Antibody variants against a HicB-like antitoxin

The target is the HicB-like antitoxin of toxin-antitoxin system domain-containing protein from Methanomicrobia, possibly a single domain of it.

Target sequence: MKYKVVISKGKDGWYVVECPSIPGCVSQGKNFEEALENIKDAIQGCLAVLNEKIEIKGEEKLMEVAV

Starting antibody Fv, numbered sequentially along each chain: VH: EVQLVESGGGLVQPGGSLRLSCAASGFTFSSAMMNWVRQAPGKGLEWVGEIAPSHASYTTHYAESVKGRFTISRDDSKNSLYLQMNSLKTEDTAVYYCARKPGILLGDEDGPPDNGPWGQGTTVTVSS VL: DIVMTQTPLSLSVTPGQPASISCKSSQSFNSEYLLLVINWVLQKPGQSPQRLIYEVSNRFSGVPDRFSGSGSGTDFTLKISRVEAEDVGVYYCMQTLDNTTFGQGTKLEIK

The two are predicted to dock like this:
Amino acid sequence: MKYKVVISKGKDGWYVVECPSIPGCVSQGKNFEEALENIKDAIQGCLAVLNEKIEIKGEEKLMEVAV
Amino acid sequence: EVQLVESGGGLVQPGGSLRLSCAASGFTFSSAMMNWVRQAPGKGLEWVGEIAPSHASYTTHYAESVKGRFTISRDDSKNSLYLQMNSLKTEDTAVYYCARKPGILLGDEDGPPDNGPWGQGTTVTVSS
Amino acid sequence: DIVMTQTPLSLSVTPGQPASISCKSSQSFNSEYLLLVINWVLQKPGQSPQRLIYEVSNRFSGVPDRFSGSGSGTDFTLKISRVEAEDVGVYYCMQTLDNTTFGQGTKLEIK
Repeated sequence: MKYKVVISKGKDGWYVVECPSIPGCVSQGKNFEEALENIKDAIQGCLAVLNEKIEIKGEEKLMEVAV
Repeated sequence: EVQLVESGGGLVQPGGSLRLSCAASGFTFSSAMMNWVRQAPGKGLEWVGEIAPSHASYTTHYAESVKGRFTISRDDSKNSLYLQMNSLKTEDTAVYYCARKPGILLGDEDGPPDNGPWGQGTTVTVSS
Repeated sequence: DIVMTQTPLSLSVTPGQPASISCKSSQSFNSEYLLLVINWVLQKPGQSPQRLIYEVSNRFSGVPDRFSGSGSGTDFTLKISRVEAEDVGVYYCMQTLDNTTFGQGTKLEIK
């Protein structure tokens, strides 16, 4: 699975990175490589939270419909 | 489809000012790093500067040749990128392009980044 | 700034023959992540630059497979296996790590 990220160097020399296709999925690092590793971890965490919310709501809907 | 259209070029005297615009469409402009790049007549490409999206506090960086004279800004509500050029010099004579700064693809799957084309450029001539 | 140095600056090629353009950087791109910032663009006569290669070796959509990119460290290469008349123009390597920098350009002509 590929994700496009946008990475930029901030005023303090730290790199700020965002995955635009996943709302609120941002991270940072002291250098280019660290920022990219951190956003990979952040993407996994953001997707796990979104999947958990979908499963909880989907499970609730299935129980209500499964008569 | 990604489109970038520059405007605002023209003839100006040394010491004068111009403001260039770049109208963007076909992508989420508010999430993109944006570049200004210029090309003097008969010369190669020269990076002018960049502006980050809001998550990076709209941080700007400039080539040393324009630092202090040029200001890059953006209006995400209008999908527009701007270049304010002050204290213009004859060596600023060039075609000015806007372009997305390439994003980074993370992962093992195939697929090109959708950065889209460069703009067509707008010509700035600084001459007395 | 990272300096990108292209050789040759001009190249005259018989149609159907191969072409090779070298780009050397003043800084090493010696990690999996650092290589991701290496790109090539082509500027055909009278046109704006068009994207050709991203992440050292990957072709943009619509770029013919006769174009290939390679390299690591400080040495990057663009190859055209069989040059065609439509390939004329100026080729630039570029890096986007921090401030974007371009090579000087290599003008490809048909002889």

Every structure and every effect on binding here is computed rather than measured, reflecting how a structure prediction model judges the interface.

Problem: What follows from swapping heavy-chain serine 31 to isoleucine, glutamate 109 to arginine and glycine 111 to proline, plus light-chain tyrosine 33 to aspartate?

Solution: Predicted binding is far weaker than for the starting design, which remains the parent sequence, meaning the best so far. The variant cannot be placed reliably. In the parent, light-chain Tyr33 lies along a target helix and hydrogen bonds to its Glu37 and Lys40. Aspartate would shrink that contact and bring negative charge near target Glu33 and Glu37, although any of the swaps may contribute.

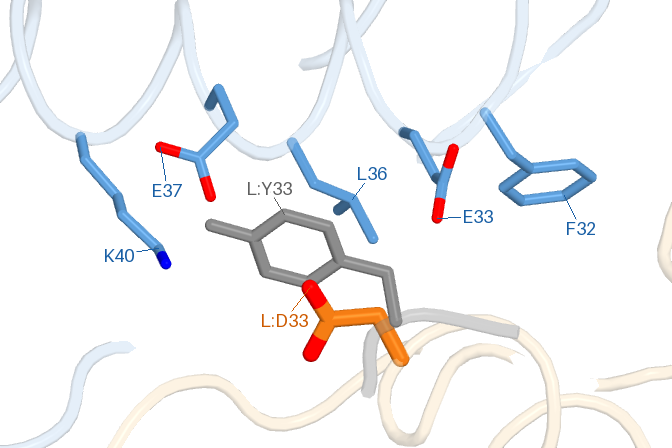
Light-chain tyrosine 33 to aspartate beside target Phe32, Glu33, Leu36, Glu37 and Lys40, with the old side chain gray, the new one orange and target residues blue. Here and below, any dashes link polar atoms that lie close in one sampled model; the text counts only contacts that most of the models share.

Problem: How do heavy-chain threonine 59 to serine and glycine 107 to threonine fare?

Solution: Predicted affinity decreases, and the binding mode becomes uncertain. Thr59 in CDR-H2 only grazes the target around Gly10, as Gly107 in CDR-H3 does at target Met1 and Lys2. Such faint contacts do not explain the loss; perhaps the loop needs glycine's backbone freedom.

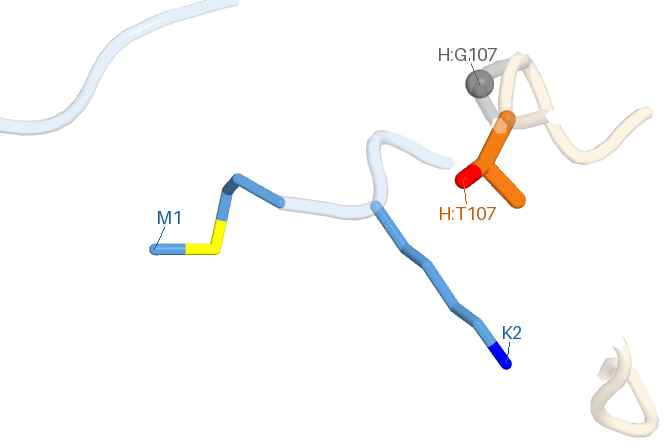
Heavy-chain glycine 107 to threonine near target Met1 and Lys2.

Problem: What about heavy-chain isoleucine 104 to methionine and glycine 107 to aspartate, with light-chain serine 31 to isoleucine and aspartate 98 to methionine?

Solution: This is a much poorer predicted binder, with no dependable model of the complex. In the parent, heavy-chain Ile104 rests against target Val5, Phe32 and Leu36. Light-chain Ser31 hydrogen bonds to target Glu33, while light-chain Asp98 forms a salt bridge with target Lys9 and a hydrogen bond with Tyr15. Nonpolar replacements cannot reproduce those bonds, which may account for part of the drop.

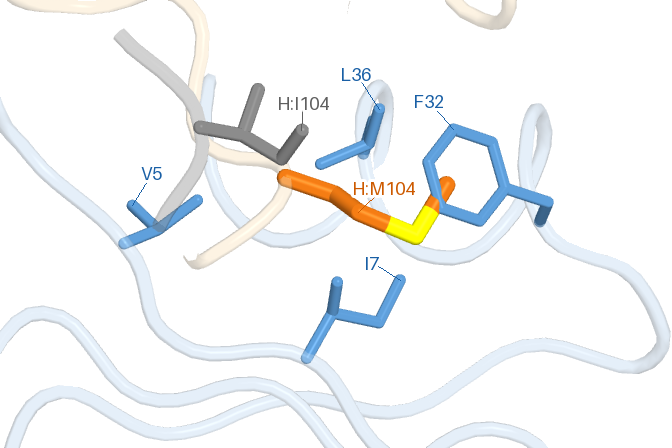
Heavy-chain isoleucine 104 to methionine, overlaid on the parent's pose, with target Val5, Ile7, Phe32 and Leu36.

Problem: What does heavy-chain methionine 33 to asparagine do alone?

Solution: Predicted binding is greatly improved, and this variant becomes the parent sequence. Met33 in CDR-H1 leans on target strand residues Val6 and Ser8, whereas Asn33 hydrogen bonds to Ser8. Pairing an amide with that hydroxyl may help, but other contacts shift too: heavy-chain His55 trades target Val6 for Val26, and heavy-chain Glu109 loses its backbone hydrogen bond to target Lys2.

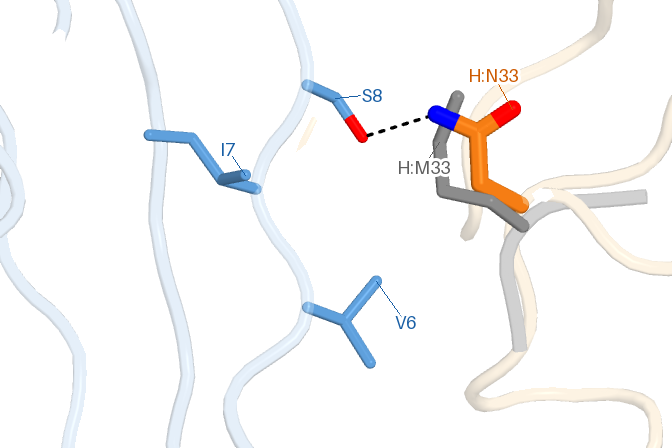
Heavy-chain methionine 33 to asparagine beside target Val6, Ile7 and Ser8.

Problem: What is the effect of heavy-chain leucine 106 to asparagine?

Solution: Predicted affinity decreases sharply. This CDR-H3 position keeps its backbone hydrogen bond with target Tyr3 but no longer packs against Val5 and Lys40. Hydrogen bonds elsewhere to target Lys4 and Tyr15 also disappear. The site appears to need a hydrophobic side chain as well as backbone pairing.

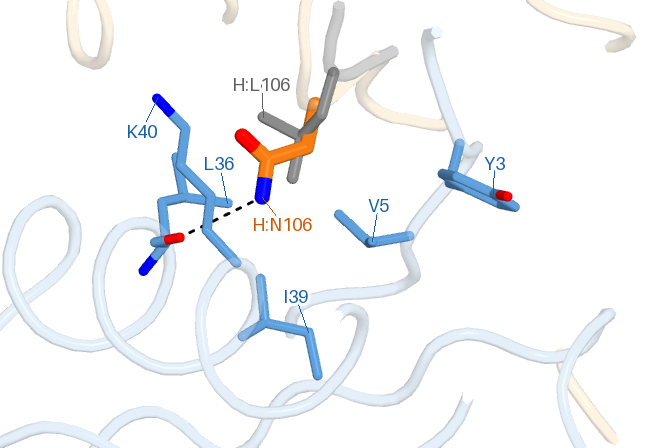
Heavy-chain leucine 106 to asparagine among target Tyr3, Val5, Leu36, Ile39 and Lys40.

Problem: How does the design respond to heavy-chain alanine 56 to tyrosine and isoleucine 104 to lysine?

Solution: It is expected to be a far weaker binder, and its position on the target is unresolved. Lysine would put a charge into the nonpolar patch that Ile104 covers, formed by target Val5, Phe32 and Leu36. Tyrosine might crowd target Val16, which the small Ala56 touches. This round cannot separate the two.

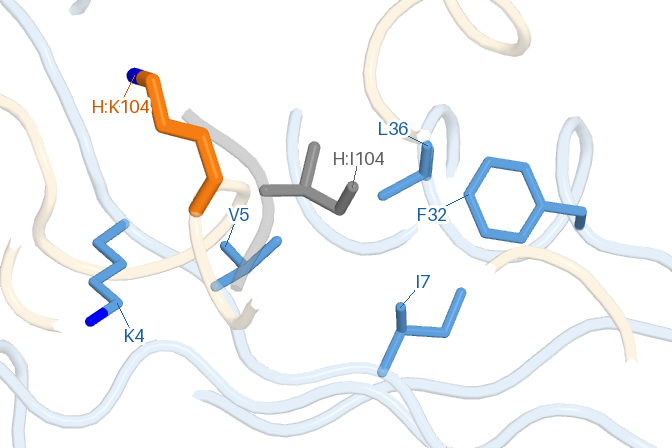
Heavy-chain isoleucine 104 to lysine, overlaid on the parent's pose, with target Val5, Ile7, Phe32 and Leu36.

Problem: What happens with heavy-chain proline 53 to glycine and light-chain tyrosine 33 to leucine?

Solution: Predicted binding is essentially unchanged, so the parent sequence stays. Glycine gives up proline's contact with target Val6. Leucine loses tyrosine's hydrogen bonds but still covers target Glu33, Leu36 and Glu37, suggesting that packing on this helix matters more than those bonds. Elsewhere, heavy-chain Asn33 switches from target Ser8 to the Ile7 backbone, and light-chain Asp98 loses its salt bridge.

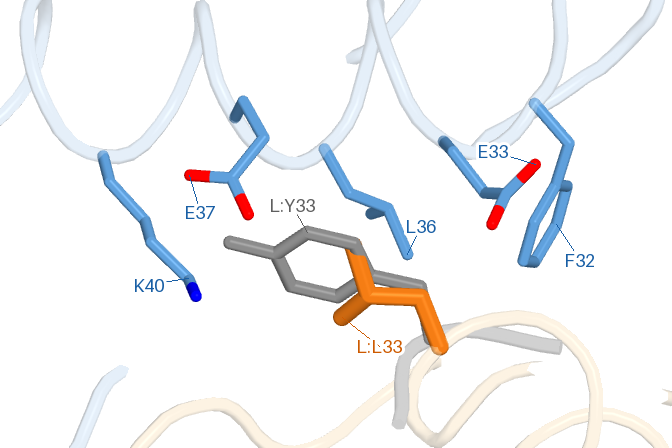
Light-chain tyrosine 33 to leucine against target Phe32, Glu33, Leu36, Glu37 and Lys40.

Problem: What comes of heavy-chain glycine 111 to arginine and aspartate 114 to tyrosine, with light-chain leucine 97 to proline and aspartate 98 to tyrosine?

Solution: Predicted binding is severely reduced, and no trustworthy pose emerges. The CDR-L3 swaps replace both the leucine touching target Phe32 and the carboxylate engaging target Lys9 and Tyr15. The heavy-chain swaps make CDR-H3 more positive near target Lys2 and Lys4. Either change could be costly.

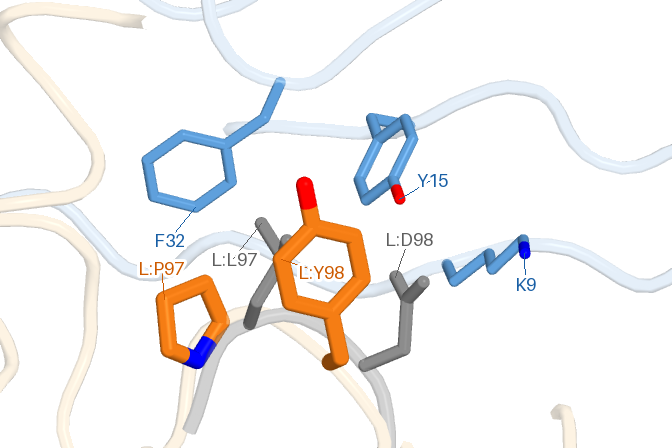
Light-chain aspartate 98 to tyrosine and leucine 97 to proline, overlaid on the parent's pose, with target Lys9, Tyr15 and Phe32.

Problem: How do heavy-chain histidine 55 to phenylalanine and glycine 103 to glutamate compare with the parent?

Solution: Predicted affinity increases, and both swaps enter the parent sequence. His55 hydrogen bonds to target Glu18 and touches Val26; Phe55 instead spreads across strand residues Val6, Val16, Val17 and Glu18, a surface that plausibly suits a nonpolar ring. Glu103 lies against target Lys4, which glycine only brushes, and may offer charge complementarity, though no salt bridge is modelled. Heavy-chain Ala56 loses its contact with target Val16. Neither swap can be credited alone.

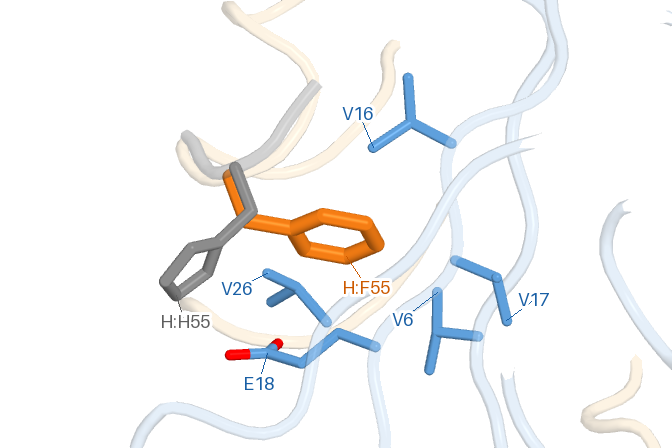
Heavy-chain histidine 55 to phenylalanine with target Val6, Val16, Val17, Glu18 and Val26.

Problem: What results from heavy-chain threonine 59 to tryptophan and light-chain aspartate 98 to phenylalanine?

Solution: Predicted binding is much weaker. Tryptophan keeps threonine's contact with target Gly10 and reaches Lys11. Phenylalanine touches target Lys9 but forfeits aspartate's salt bridge there and its hydrogen bond to Tyr15. Losing this polar anchor is a likely cause, although tryptophan's bulk may also count.

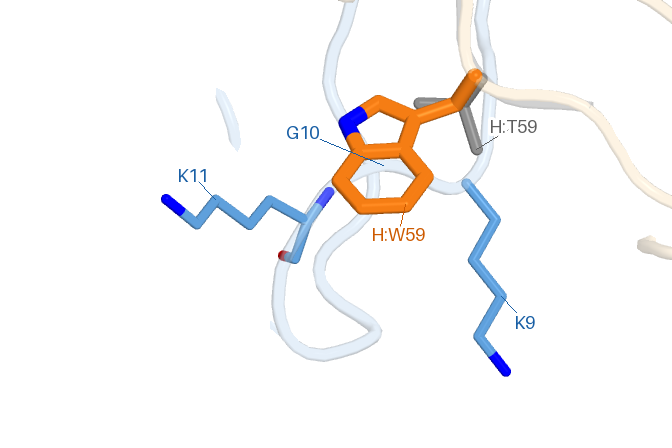
Heavy-chain threonine 59 to tryptophan beside target Lys9, Gly10 and Lys11.

Problem: What does heavy-chain glycine 111 to aspartate do?

Solution: Predicted affinity is about the same, and the swap is not kept. Aspartate makes fuller contact with target Lys2 than glycine does, but forms no salt bridge. Extra contact at this spot seems to add little.

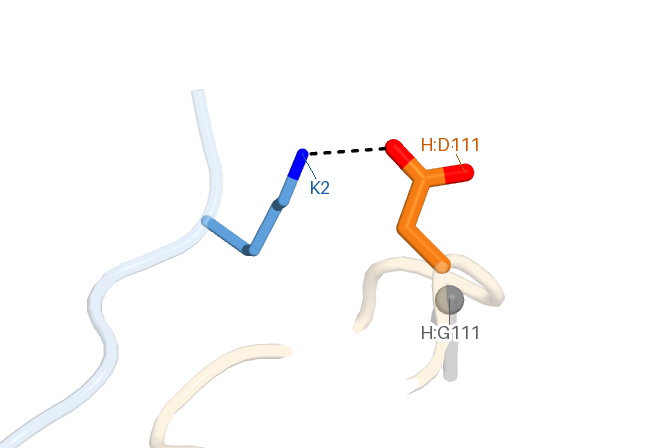
Heavy-chain glycine 111 to aspartate next to target Lys2.

Problem: How does a round of light-chain tyrosine 33 to glycine and valine 37 to leucine turn out?

Solution: The variant is a poorer predicted binder. Leucine meets target Phe32 just as valine does, but glycine merely skims the helix that tyrosine covers. Nearby, target Leu36 passes from heavy-chain Ile104 to Leu106. The missing side chain at light-chain position 33 is the likelier cause, though it is not tested alone.

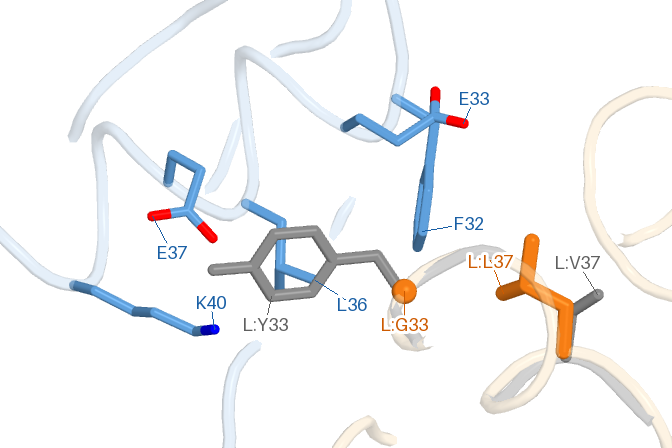
Light-chain tyrosine 33 to glycine and valine 37 to leucine with target Phe32, Glu33, Leu36, Glu37 and Lys40.

Problem: What about heavy-chain asparagine 33 to methionine, glutamate 109 to aspartate and proline 113 to methionine, plus light-chain tyrosine 33 to leucine?

Solution: Predicted binding is stronger, and all four swaps pass into the parent sequence. Heavy-chain Met33 exchanges hydrogen bonds to target Ile7 and Ser8 for packing against Val6 and Ser8. Light-chain Leu33 retains target Glu33, Leu36 and Glu37, while heavy-chain Leu106 picks up target Lys40. Heavy-chain positions 109 and 113 remain marginal contacts. These changes do not clearly explain the gain. Since asparagine is strongly favored over methionine in the fourth round, either that preference depends on context or the other swaps outweigh it.

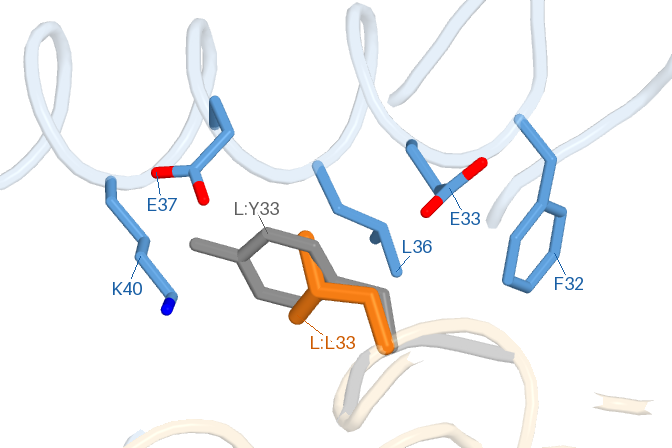
Light-chain tyrosine 33 to leucine alongside target Phe32, Glu33, Leu36, Glu37 and Lys40.

Problem: What follows from heavy-chain proline 53 to arginine?

Solution: Predicted binding is reduced. Arginine gains a salt bridge with target Glu18 and touches Pro20, but abandons proline's contact with Val6. Heavy-chain Phe55 also slips off target Val6 and Val17 toward Val26, and heavy-chain Ser31 leaves target Pro20. The disturbed packing probably costs more than the charge pair returns.

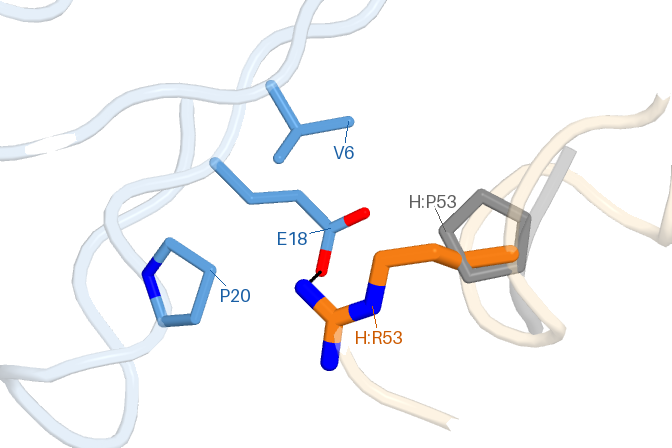
Heavy-chain proline 53 to arginine near target Val6, Glu18 and Pro20.

Problem: How do heavy-chain proline 53 to glycine, phenylalanine 55 to leucine, glycine 111 to threonine and aspartate 114 to proline fare together?

Solution: The result is expected to be a weaker binder. Gly53 and Pro114 make no lasting target contact, and Leu55 reaches only target Glu18, leaving the valines that phenylalanine covers. Thr111 gains a backbone hydrogen bond to target Lys2. Because Gly53 is tolerated in the seventh round, loss of the ring is a reasonable suspect, though unproven.

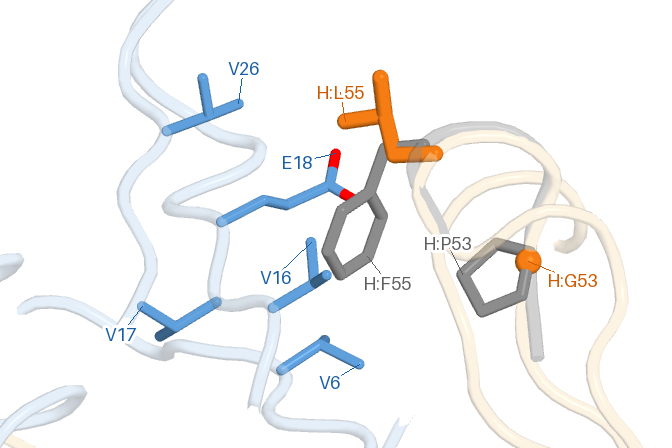
Heavy-chain phenylalanine 55 to leucine and proline 53 to glycine with target Val6, Val16, Val17, Glu18 and Val26.

Problem: What is the effect of heavy-chain aspartate 110 to valine and light-chain leucine 33 to arginine?

Solution: Predicted affinity decreases. Arginine keeps leucine's contacts with target Glu33 and Leu36 and forms a salt bridge with Glu37, but sits close to the positive Lys40, which heavy-chain Leu106 stops touching. Repulsion may offset the new bridge. Valine also removes a negative charge near target Lys2, which could contribute.

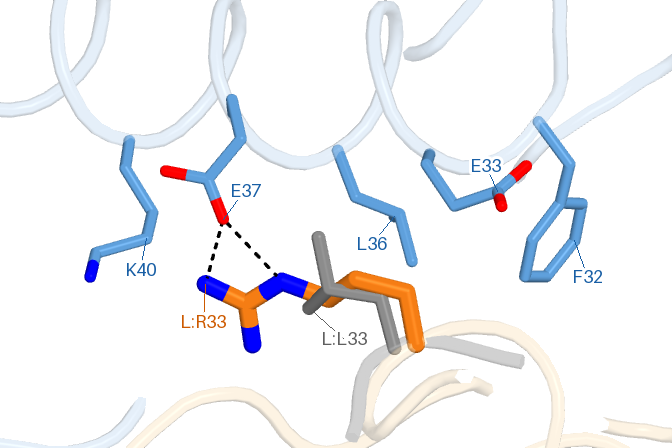
Light-chain leucine 33 to arginine beside target Phe32, Glu33, Leu36, Glu37 and Lys40.

Problem: What happens with heavy-chain phenylalanine 55 to arginine and leucine 106 to isoleucine, plus light-chain serine 31 to isoleucine and leucine 36 to histidine?

Solution: Predicted binding is far weaker, and the complex is too uncertain to read new contacts from. Arginine would place a charge on the target valines beneath Phe55. Isoleucine's different branching might spoil the fit of Leu106 against target Val5 and Lys40. On the light chain, Ser31 would lose its hydrogen bond to target Glu33, while Leu36 hardly meets the target to begin with. The cause cannot be narrowed to one swap.

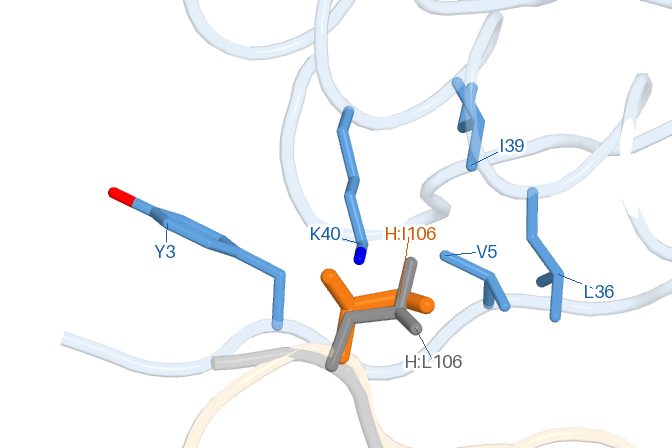
Heavy-chain leucine 106 to isoleucine among target Tyr3, Val5, Leu36, Ile39 and Lys40.

The best of the series is the variant from the thirteenth round, a far better predicted binder than the start, with a confidently modelled interface. It carries heavy-chain histidine 55 to phenylalanine, glycine 103 to glutamate, glutamate 109 to aspartate and proline 113 to methionine, plus light-chain tyrosine 33 to leucine. Heavy-chain position 33 is methionine again.

Final sequence: VH: EVQLVESGGGLVQPGGSLRLSCAASGFTFSSAMMNWVRQAPGKGLEWVGEIAPSFASYTTHYAESVKGRFTISRDDSKNSLYLQMNSLKTEDTAVYYCARKPEILLGDDDGPMDNGPWGQGTTVTVSS VL: DIVMTQTPLSLSVTPGQPASISCKSSQSFNSELLLLVINWVLQKPGQSPQRLIYEVSNRFSGVPDRFSGSGSGTDFTLKISRVEAEDVGVYYCMQTLDNTTFGQGTKLEIK

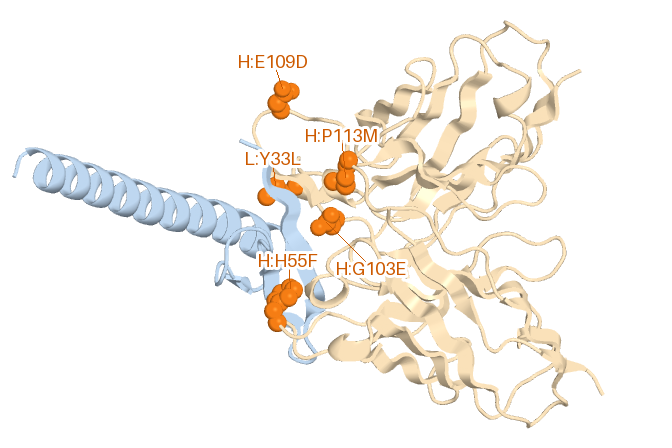
The whole final complex, with the target pale blue, the binder pale orange and side chains that differ from the start as orange spheres.

Against this target, the predictions favor hydrophobic heavy-chain Ile104 and Leu106, whose backbones pair with target Val5 and Tyr3 while their side chains reach between strand and helix. They favor an aromatic ring at heavy-chain position 55 over the target's valines, together with Glu103 beside target Lys4. Heavy-chain position 33 can use asparagine's hydrogen bonding or methionine's packing, though the only isolated comparison prefers asparagine.

On the light chain, they favor leucine or tyrosine at position 33 along the target helix, nonpolar Leu34, Val37 and Leu97 around target Phe32, Ser31 facing target Glu33, and Asp98 facing target Lys9 and Tyr15. Single swaps argue against asparagine at heavy-chain position 106 and arginine at 53. Combined swaps argue, less firmly, against positive charge at heavy-chain positions 55 and 104, replacing heavy-chain Gly107 or light-chain Asp98, and glycine or a charged residue at light-chain position 33.